The site on this gammaproteobacterial toxin posed a mixed chemical problem: a binder had to cover exposed leucine, methionine and phenylalanine side chains while accommodating the acidic and basic residues around them. Nothing here was measured; all structures and outcomes are computed predictions.

Target sequence: MTRYQFTIQARQDLIQIRRFTLEHWGSKHSISYLEELKRTVELLSDMPLMGKNCSDDLGKDIYRFLCGSHAIYYFTISGSIIVIAILHQSMVPENHLTNRL

Starting nanobody (VHH), numbered sequentially along the chain: QVQLQESGGGLVQAGGSLRLSCAASGYTGIFKEMAWYRQAPGKEREFVAAIRSDGFAAYADSVKGRFTISRDNAKNTVYLQMNSLKPEDTAVYYCAAETYIRGTRVTYWGQGTQVTVSS

Predicted starting complex, target first:
Amino acid sequence: MTRYQFTIQARQDLIQIRRFTLEHWGSKHSISYLEELKRTVELLSDMPLMGKNCSDDLGKDIYRFLCGSHAIYYFTISGSIIVIAILHQSMVPENHLTNRL
Amino acid sequence: QVQLQESGGGLVQAGGSLRLSCAASGYTGIFKEMAWYRQAPGKEREFVAAIRSDGFAAYADSVKGRFTISRDNAKNTVYLQMNSLKPEDTAVYYCAAETYIRGTRVTYWGQGTQVTVSS
Repeated sequence: MTRYQFTIQARQDLIQIRRFTLEHWGSKHSISYLEELKRTVELLSDMPLMGKNCSDDLGKDIYRFLCGSHAIYYFTISGSIIVIAILHQSMVPENHLTNRL
Repeated sequence: QVQLQESGGGLVQAGGSLRLSCAASGYTGIFKEMAWYRQAPGKEREFVAAIRSDGFAAYADSVKGRFTISRDNAKNTVYLQMNSLKPEDTAVYYCAAETYIRGTRVTYWGQGTQVTVSS
């Protein structure tokens, strides 16, 4: 049973991360980094309270967890999570999340 | 009945080290995840580190490079090695363990152990 889902926009974020890491770090490090991101999402789906609650800042029940150079943004739902974005930690989340809510 | 018992807390000077342990009793399987959280006075409980049964670990950004989580699956015990301790690490540290029973997530919590880091 899958305990996590990615929105279309979050899947696009992953594609961009794969492209960037492959181009700048090479295949081995890109694969390792993406595996770390995926395993972190799996862990968050089992333990959603690992993330910080960002509802006060973003106006919704959004959680954030930092993994490597990226922040994973997600909602919790009954027994699982929905990943809505994976943004580089230098990005301003309000600029990128407002149109995804 | 499942019980988690933390140990290893105490008073330590800044820059020092402590090793926390948390042993589970009353559970015959292997927990899927075990984790450490902490709560400082007047603050909400926050995540510190988690480790899966296969050894994959994740850390809060504030403790990366200083803390190491590990586990012994045969003993259903999780450890937290805390190095380079800072006064802001002062908190009650709680052990958590998570598994699925008949497809439903079940989380068990310990009672906590105090860690105090003096400057």

In the starting model, binder K32 and E33 in CDR1 and Y100 in CDR3 surrounded target D46. Binder R52, D54 and F56 in CDR2 faced the target helix bearing R39 and L43, while the binder's framework residue F47 lay against target M50 and F65. Each variant was made from the best design so far, called the parent.

## Variant 1: Y100F/R105S

Y100F/R105S in CDR3 was predicted to destabilize the complex greatly. It removed the tyrosine hydroxyl from a residue that had hydrogen-bonded to target R3 and D46, along with the arginine that had reached the target backbone at S45 and G79. The nanobody adopted another pose, with its F100 against target S78.

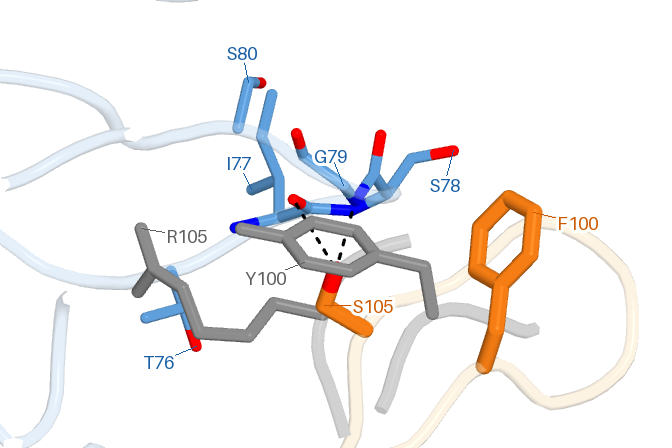
Y100F/R105S near target T76 to S80, with the parent overlaid on the new pose; old side chains are gray, new ones orange and target residues blue. Only one of the repeated predictions is pictured each time, with dashes for its possible hydrogen bonds; the discussion ignores those that don't recur across predictions.

## Variant 2: E33L/F56I

E33L/F56I gave a far poorer predicted binder. Leucine removed a negative charge beside target D46, but isoleucine replaced the CDR2 ring that had covered target R39, T40 and L43. The variant could not be placed reliably, perhaps because lost aromatic packing outweighed any electrostatic relief.

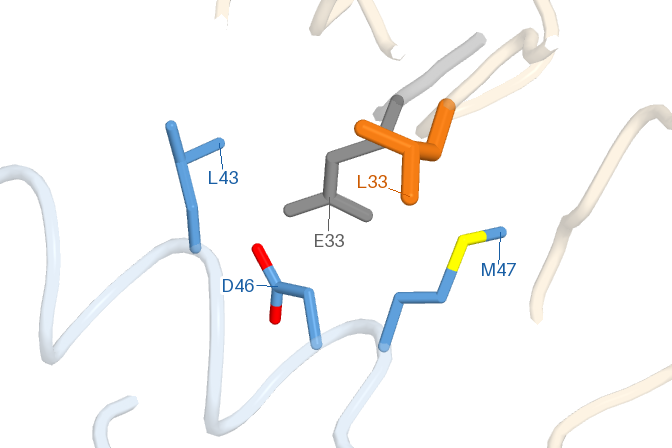
E33L beside target L43, D46 and M47.

## Variant 3: K32L/E98D/Y100K

With K32L/E98D/Y100K, the modelled interface deteriorated sharply, and no dependable pose emerged. Binder K32 had formed a salt bridge with target D46, and Y100 a hydrogen bond, whereas E98 in CDR3 had only grazed it. Replacing both partners of this aspartate was a plausible cause.

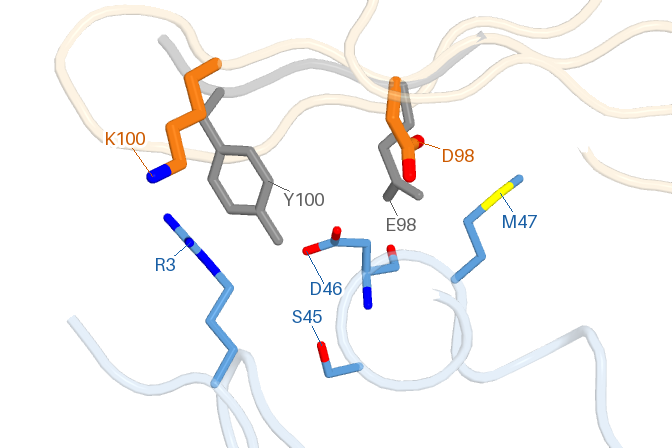
E98D/Y100K overlaid on the parent pose, near target R3, D46 and M47.

## Variant 4: A58D/G103S

A58D/G103S was predicted to be strongly deleterious. Binder A58 in CDR2 had rested against target F65, while G103 in CDR3 had scarcely reached target R3. A carboxylate probably suited that nonpolar patch poorly, although the variant's pose was too uncertain to show this.

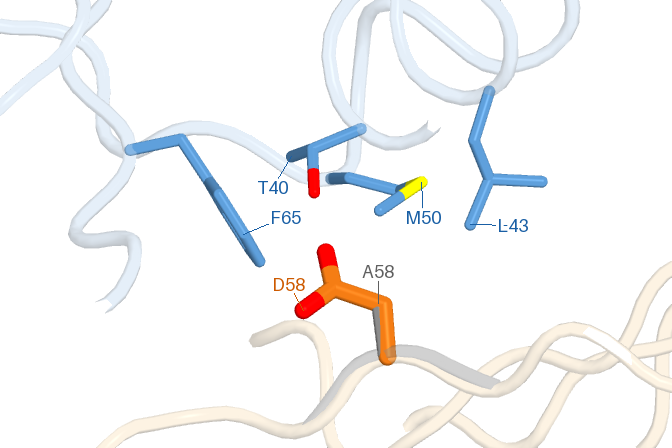
A58D overlaid on the parent pose, near target L43, M50 and F65.

## Variant 5: E33H/F56D/E98K

The E33H/F56D/E98K variant was predicted to bind much more weakly. Two binder acids near target D46 and M47 were replaced, and the ring covering target L43 became a small, charged group. No pose was well defined, so the cost of losing that hydrophobic cover could only be inferred.

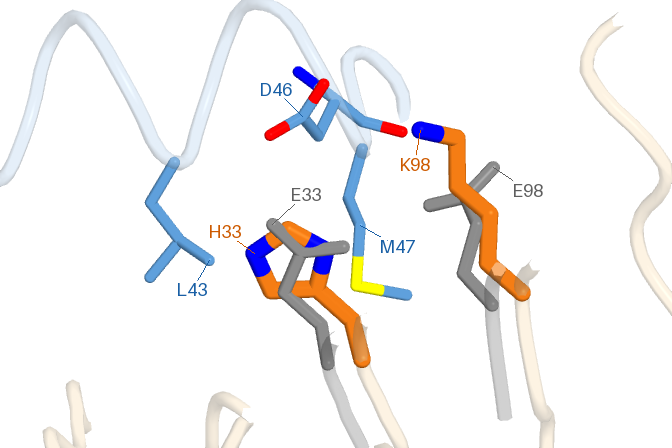
E33H/E98K beside target L43, D46 and M47.

## Variant 6: K32R/D54Y

K32R/D54Y was predicted to destabilize the complex severely, leaving its geometry unresolved. Both parent residues had formed salt bridges, K32 with target D46 and D54 with target R39. Arginine preserved the charge needed for the first, but tyrosine could not supply that needed for the second.

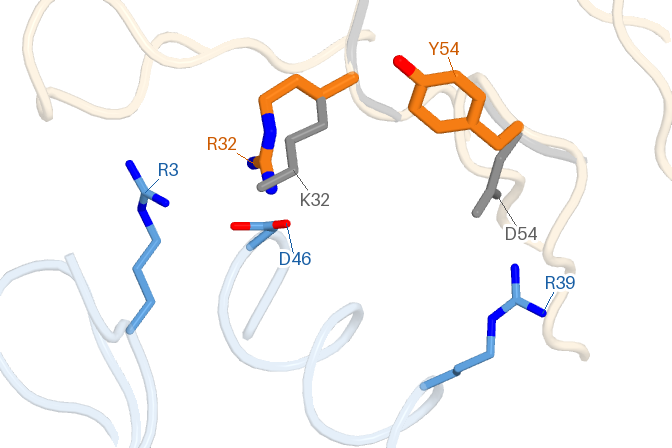
K32R/D54Y overlaid on the parent pose, near target R3, R39 and D46.

## Variant 7: D54E/Y100L

D54E/Y100L produced a much poorer predicted binder, without a reliable pose. The longer acid may have fitted target R39 less well, and leucine could not reproduce the tyrosine's hydrogen bonds to target R3 and D46.

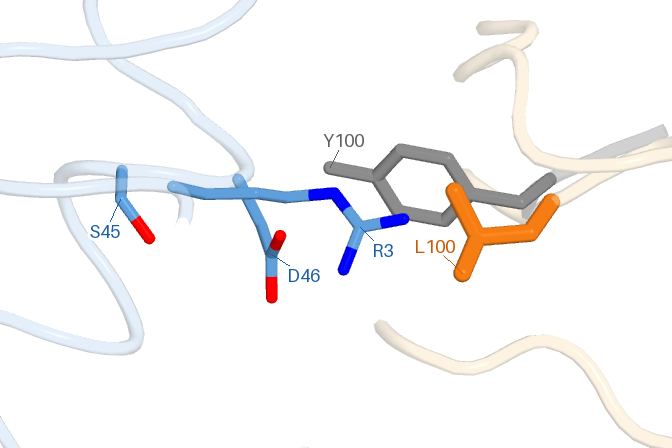
Y100L overlaid on the parent pose, near target R3, S45 and D46.

## Variant 8: E98H/Y100D

E98H/Y100D was predicted to stabilize the complex, and this variant became the parent. Binder H98 packed against target M47, which glutamate had only brushed, and D100 traded the tyrosine's contacts for a salt bridge with target R3. Binder A50 replaced A35 against target M47, while binder R105 approached both D46 and the like-charged R3 of the target. Better packing, the new ion pair, or both may have contributed.

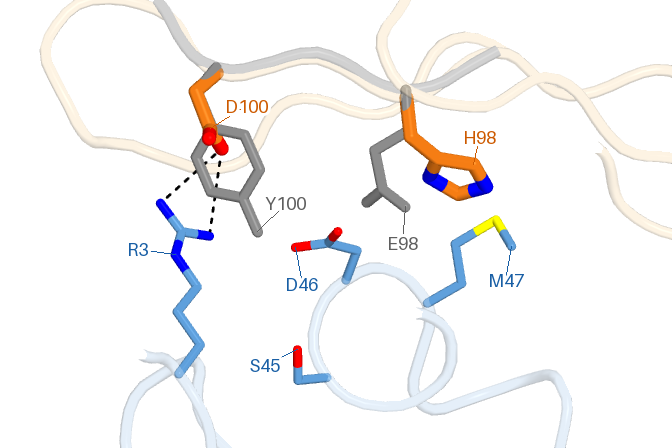
E98H/Y100D beside target R3, D46 and M47.

## Variant 9: E33R/D100Y/R105K

E33R/D100Y/R105K was predicted to be highly deleterious. Binder R33 gained a salt bridge with target D46, but binder K32 lost its own, suggesting competition for one carboxylate. Y100 exchanged the ion pair with target R3 for hydrogen bonds, and K105 still bonded to the target backbone. These contacts did not readily explain so large a decline.

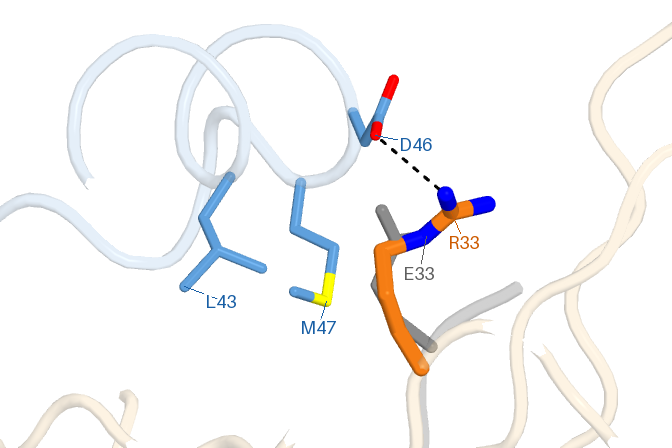
E33R beside target L43, D46 and M47.

## Variant 10: E33F/F56G/R105W

After E33F/F56G/R105W, the modelled interface deteriorated greatly. Binder G56 kept no stable contact, and the pose shifted, with both new aromatic rings touching target L49. New contacts, including a salt bridge from binder E44 to target K52, apparently did not compensate for the lost helix packing and salt bridges to target D46 and E42.

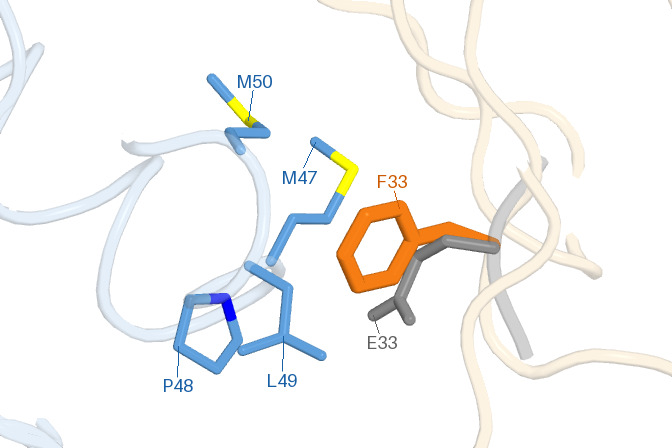
E33F near target M47 to M50, with the parent overlaid on the new pose.

## Variant 11: H98S/D100Y

The H98S/D100Y variant was predicted to bind far more weakly. Serine hardly reached target M47, and tyrosine gave up the salt bridge with target R3 while regaining a hydrogen bond to target D46. Poorer coverage of the methionine was a possible cause, though it was not isolated.

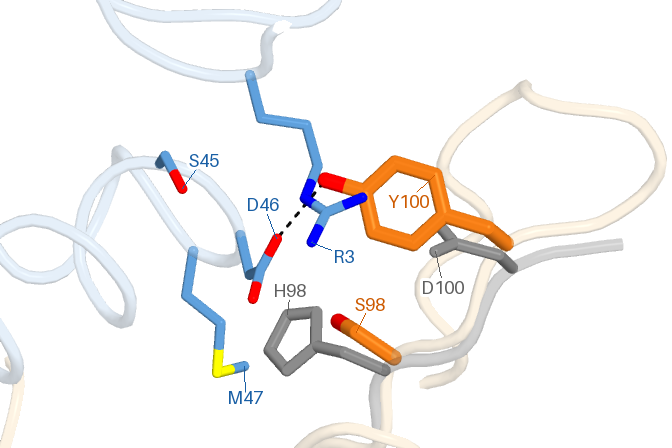
H98S/D100Y beside target R3, D46 and M47.

## Variant 12: F56I/D100L

F56I/D100L was predicted to destabilize the complex markedly. Leucine could not form an ion pair with target R3, and isoleucine lacked the flat face that had lain along the target helix. No trustworthy pose was obtained, suggesting that hydrophobicity alone was insufficient at one or both positions.

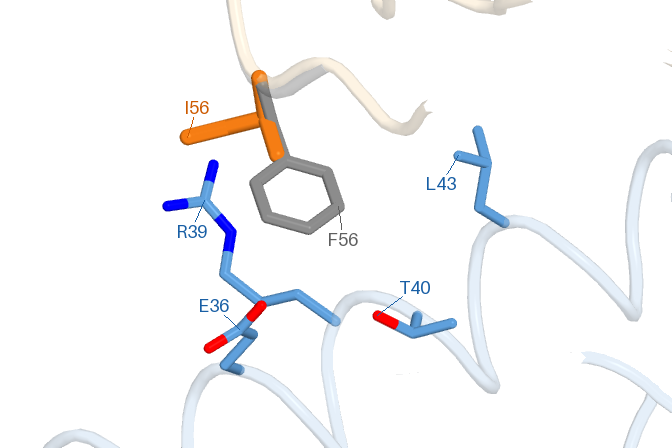
F56I overlaid on the parent pose, near target E36, R39, T40 and L43.

## Variant 13: D54E/F56G

D54E/F56G yielded a far poorer predicted binder whose placement was uncertain. Both substitutions affected CDR2 contacts with target R39, lengthening its acidic partner and deleting the adjacent ring. Together they probably loosened the loop's hold on the helix.

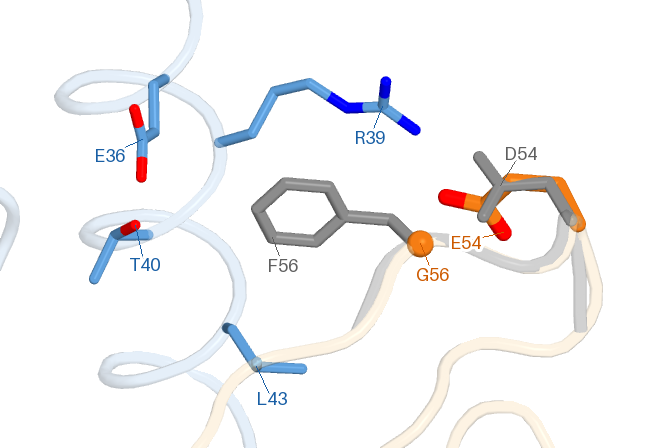
D54E/F56G overlaid on the parent pose, near target E36, R39, T40 and L43.

## Variant 14: H98Q/T104I

H98Q/T104I in CDR3 was predicted to be strongly deleterious. Glutamine hydrogen-bonded to the backbone of target D46, but neither it nor binder A50 maintained the packing against target M47. Isoleucine lost the threonine's marginal contact with target R3. Uncovering the methionine may have mattered, although an effect of I104 on loop shape was also possible.

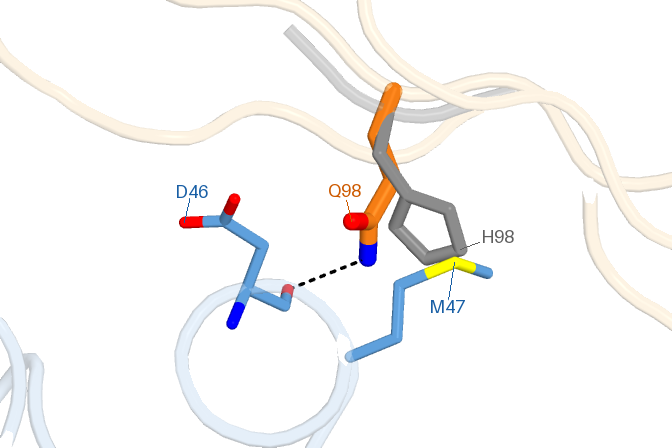
H98Q beside target D46 and M47.

## Variant 15: R52N/D54Y

With R52N/D54Y, the nanobody was predicted to bind much more weakly. CDR2 lost its salt bridges to target E42 and R39, and the binder settled elsewhere, with its Y54 against target L101. At least one of those polar contacts may have helped to fix the original orientation.

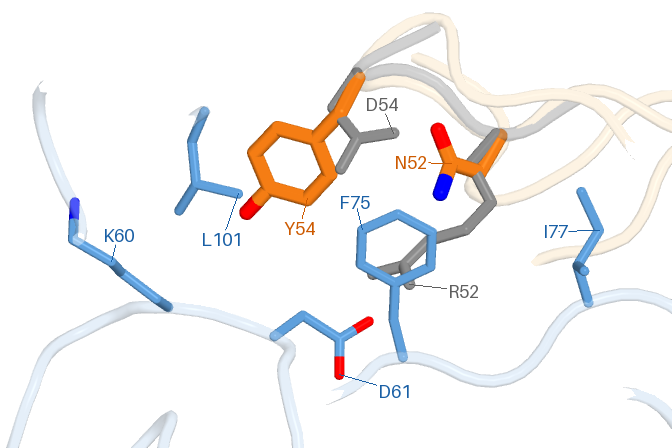
R52N/D54Y near target F75, I77 and L101, with the parent overlaid on the new pose.

## Variant 16: R52S/D100Y

R52S/D100Y improved the modelled interface and was carried forward, alongside H98. Binder R52 had paired with target E42 and touched L43, but also lay near the positive charge of target R39. Serine hydrogen-bonded to that arginine instead, plausibly relieving repulsion. Binder Y100 again packed against target R3 and D46 and hydrogen-bonded to the latter. The same reversion had appeared in variants 9 and 11, so it did not ensure improvement.

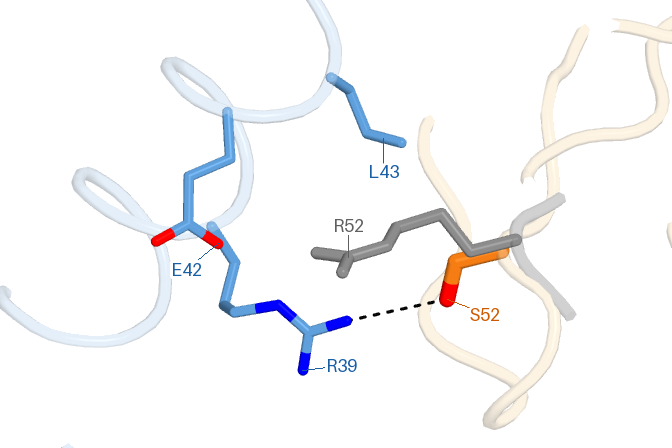
R52S beside target R39, E42 and L43.

## Variant 17: E33N/S53R/H98Q

E33N/S53R/H98Q gave a better predicted binder, which became the parent. Asparagine replaced a like charge beside target D46 with a hydrogen bond and still touched target M47, probably a favorable exchange. Binder Q98 packed against both residues, unlike in variant 14, suggesting that its fit depended on its neighbors. Binder R53 in CDR2 made no persistent target contact, leaving its contribution unclear.

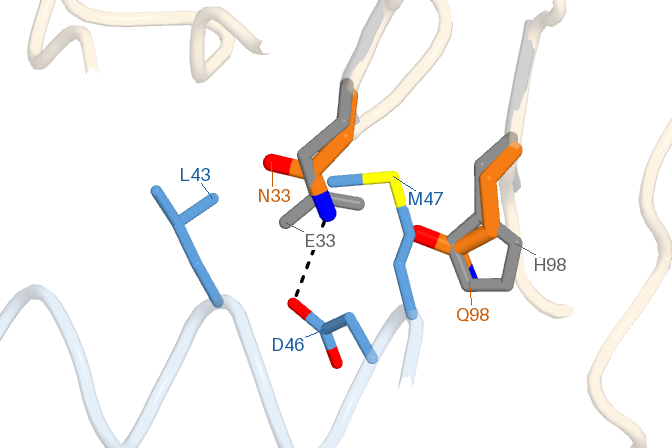
E33N/H98Q beside target L43, D46 and M47.

## Variant 18: Q98M/R105K

Q98M/R105K was predicted to be about neutral, and the parent was retained. Methionine preserved the packing against target D46 and M47. Lysine no longer packed against target P48 and G79 but hydrogen-bonded to the target backbone at S45, D46 and G79. Both replacements appeared to fill much the same roles as their predecessors.

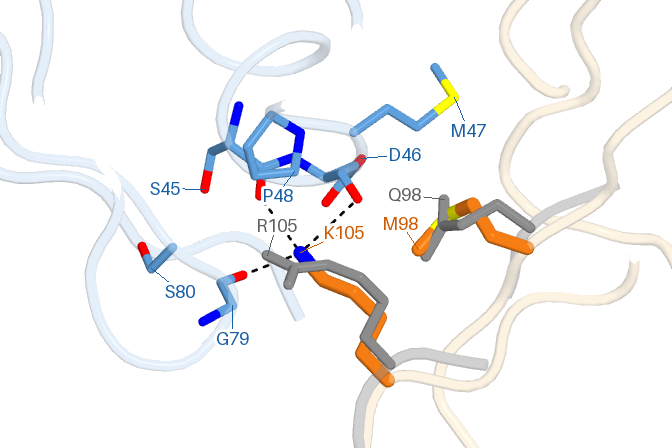
Q98M/R105K beside target S45 to P48, G79 and S80.

## Variant 19: N33H/D54E/Q98R

N33H/D54E/Q98R was predicted to destabilize the complex greatly. Binder H33 and R98 both contacted target D46 and M47, but E54 lost the salt bridge to target R39, and binder S52 lost its hydrogen bond to the same residue. Binder R105 also left target P48 and approached the like-charged target R3. Disruption around target R39 was a likely contributor.

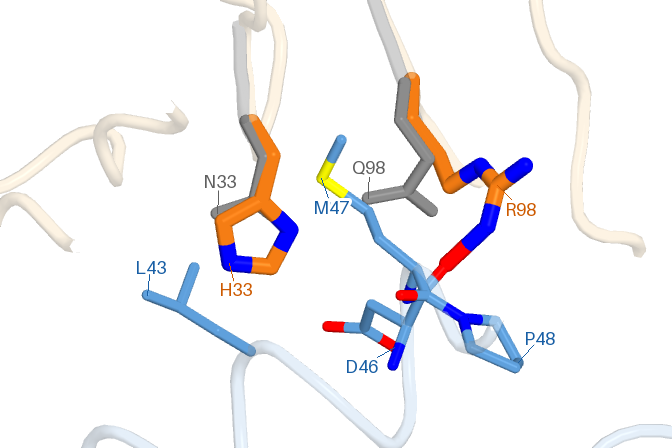
N33H/Q98R beside target L43, D46, M47 and P48.

## Final design and target preferences

Variant 17 was the best design overall and a far better predicted binder than the starting nanobody. It carried E33N/R52S/S53R/E98Q, with position 100 restored to tyrosine.

Final sequence: QVQLQESGGGLVQAGGSLRLSCAASGYTGIFKNMAWYRQAPGKEREFVAAISRDGFAAYADSVKGRFTISRDNAKNTVYLQMNSLKPEDTAVYYCAAQTYIRGTRVTYWGQGTQVTVSS

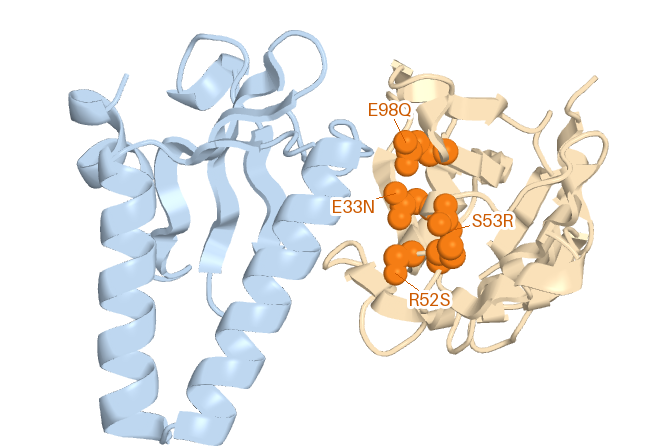
The final complex, with the target in pale blue, the binder in pale orange and side chains differing from the start as orange spheres.

Because every variant combined substitutions, individual preferences remained inferences. Around target D46, the predictions favored a salt bridge from binder K32, supported by neutral hydrogen-bonding partners at 33 and 100; aspartate at 100 offered an alternative by pairing with target R3. Binder position 98 suited an uncharged side chain long enough to cover target M47, such as histidine, glutamine or methionine, depending on its neighbors. Position 105 suited a long, basic residue reaching the target backbone.

At target R39, the predictions favored a small hydrogen-bonding residue at binder position 52, aspartate at 54 and phenylalanine at 56. Nonpolar binder residues F47, A50 and A58 covered target M50 and F65. The predictions disfavored every variant that replaced binder K32, D54 or F56, even conservatively, as well as those with leucine or a bulkier residue at 33, an acid at 58, or leucine, lysine or phenylalanine at 100.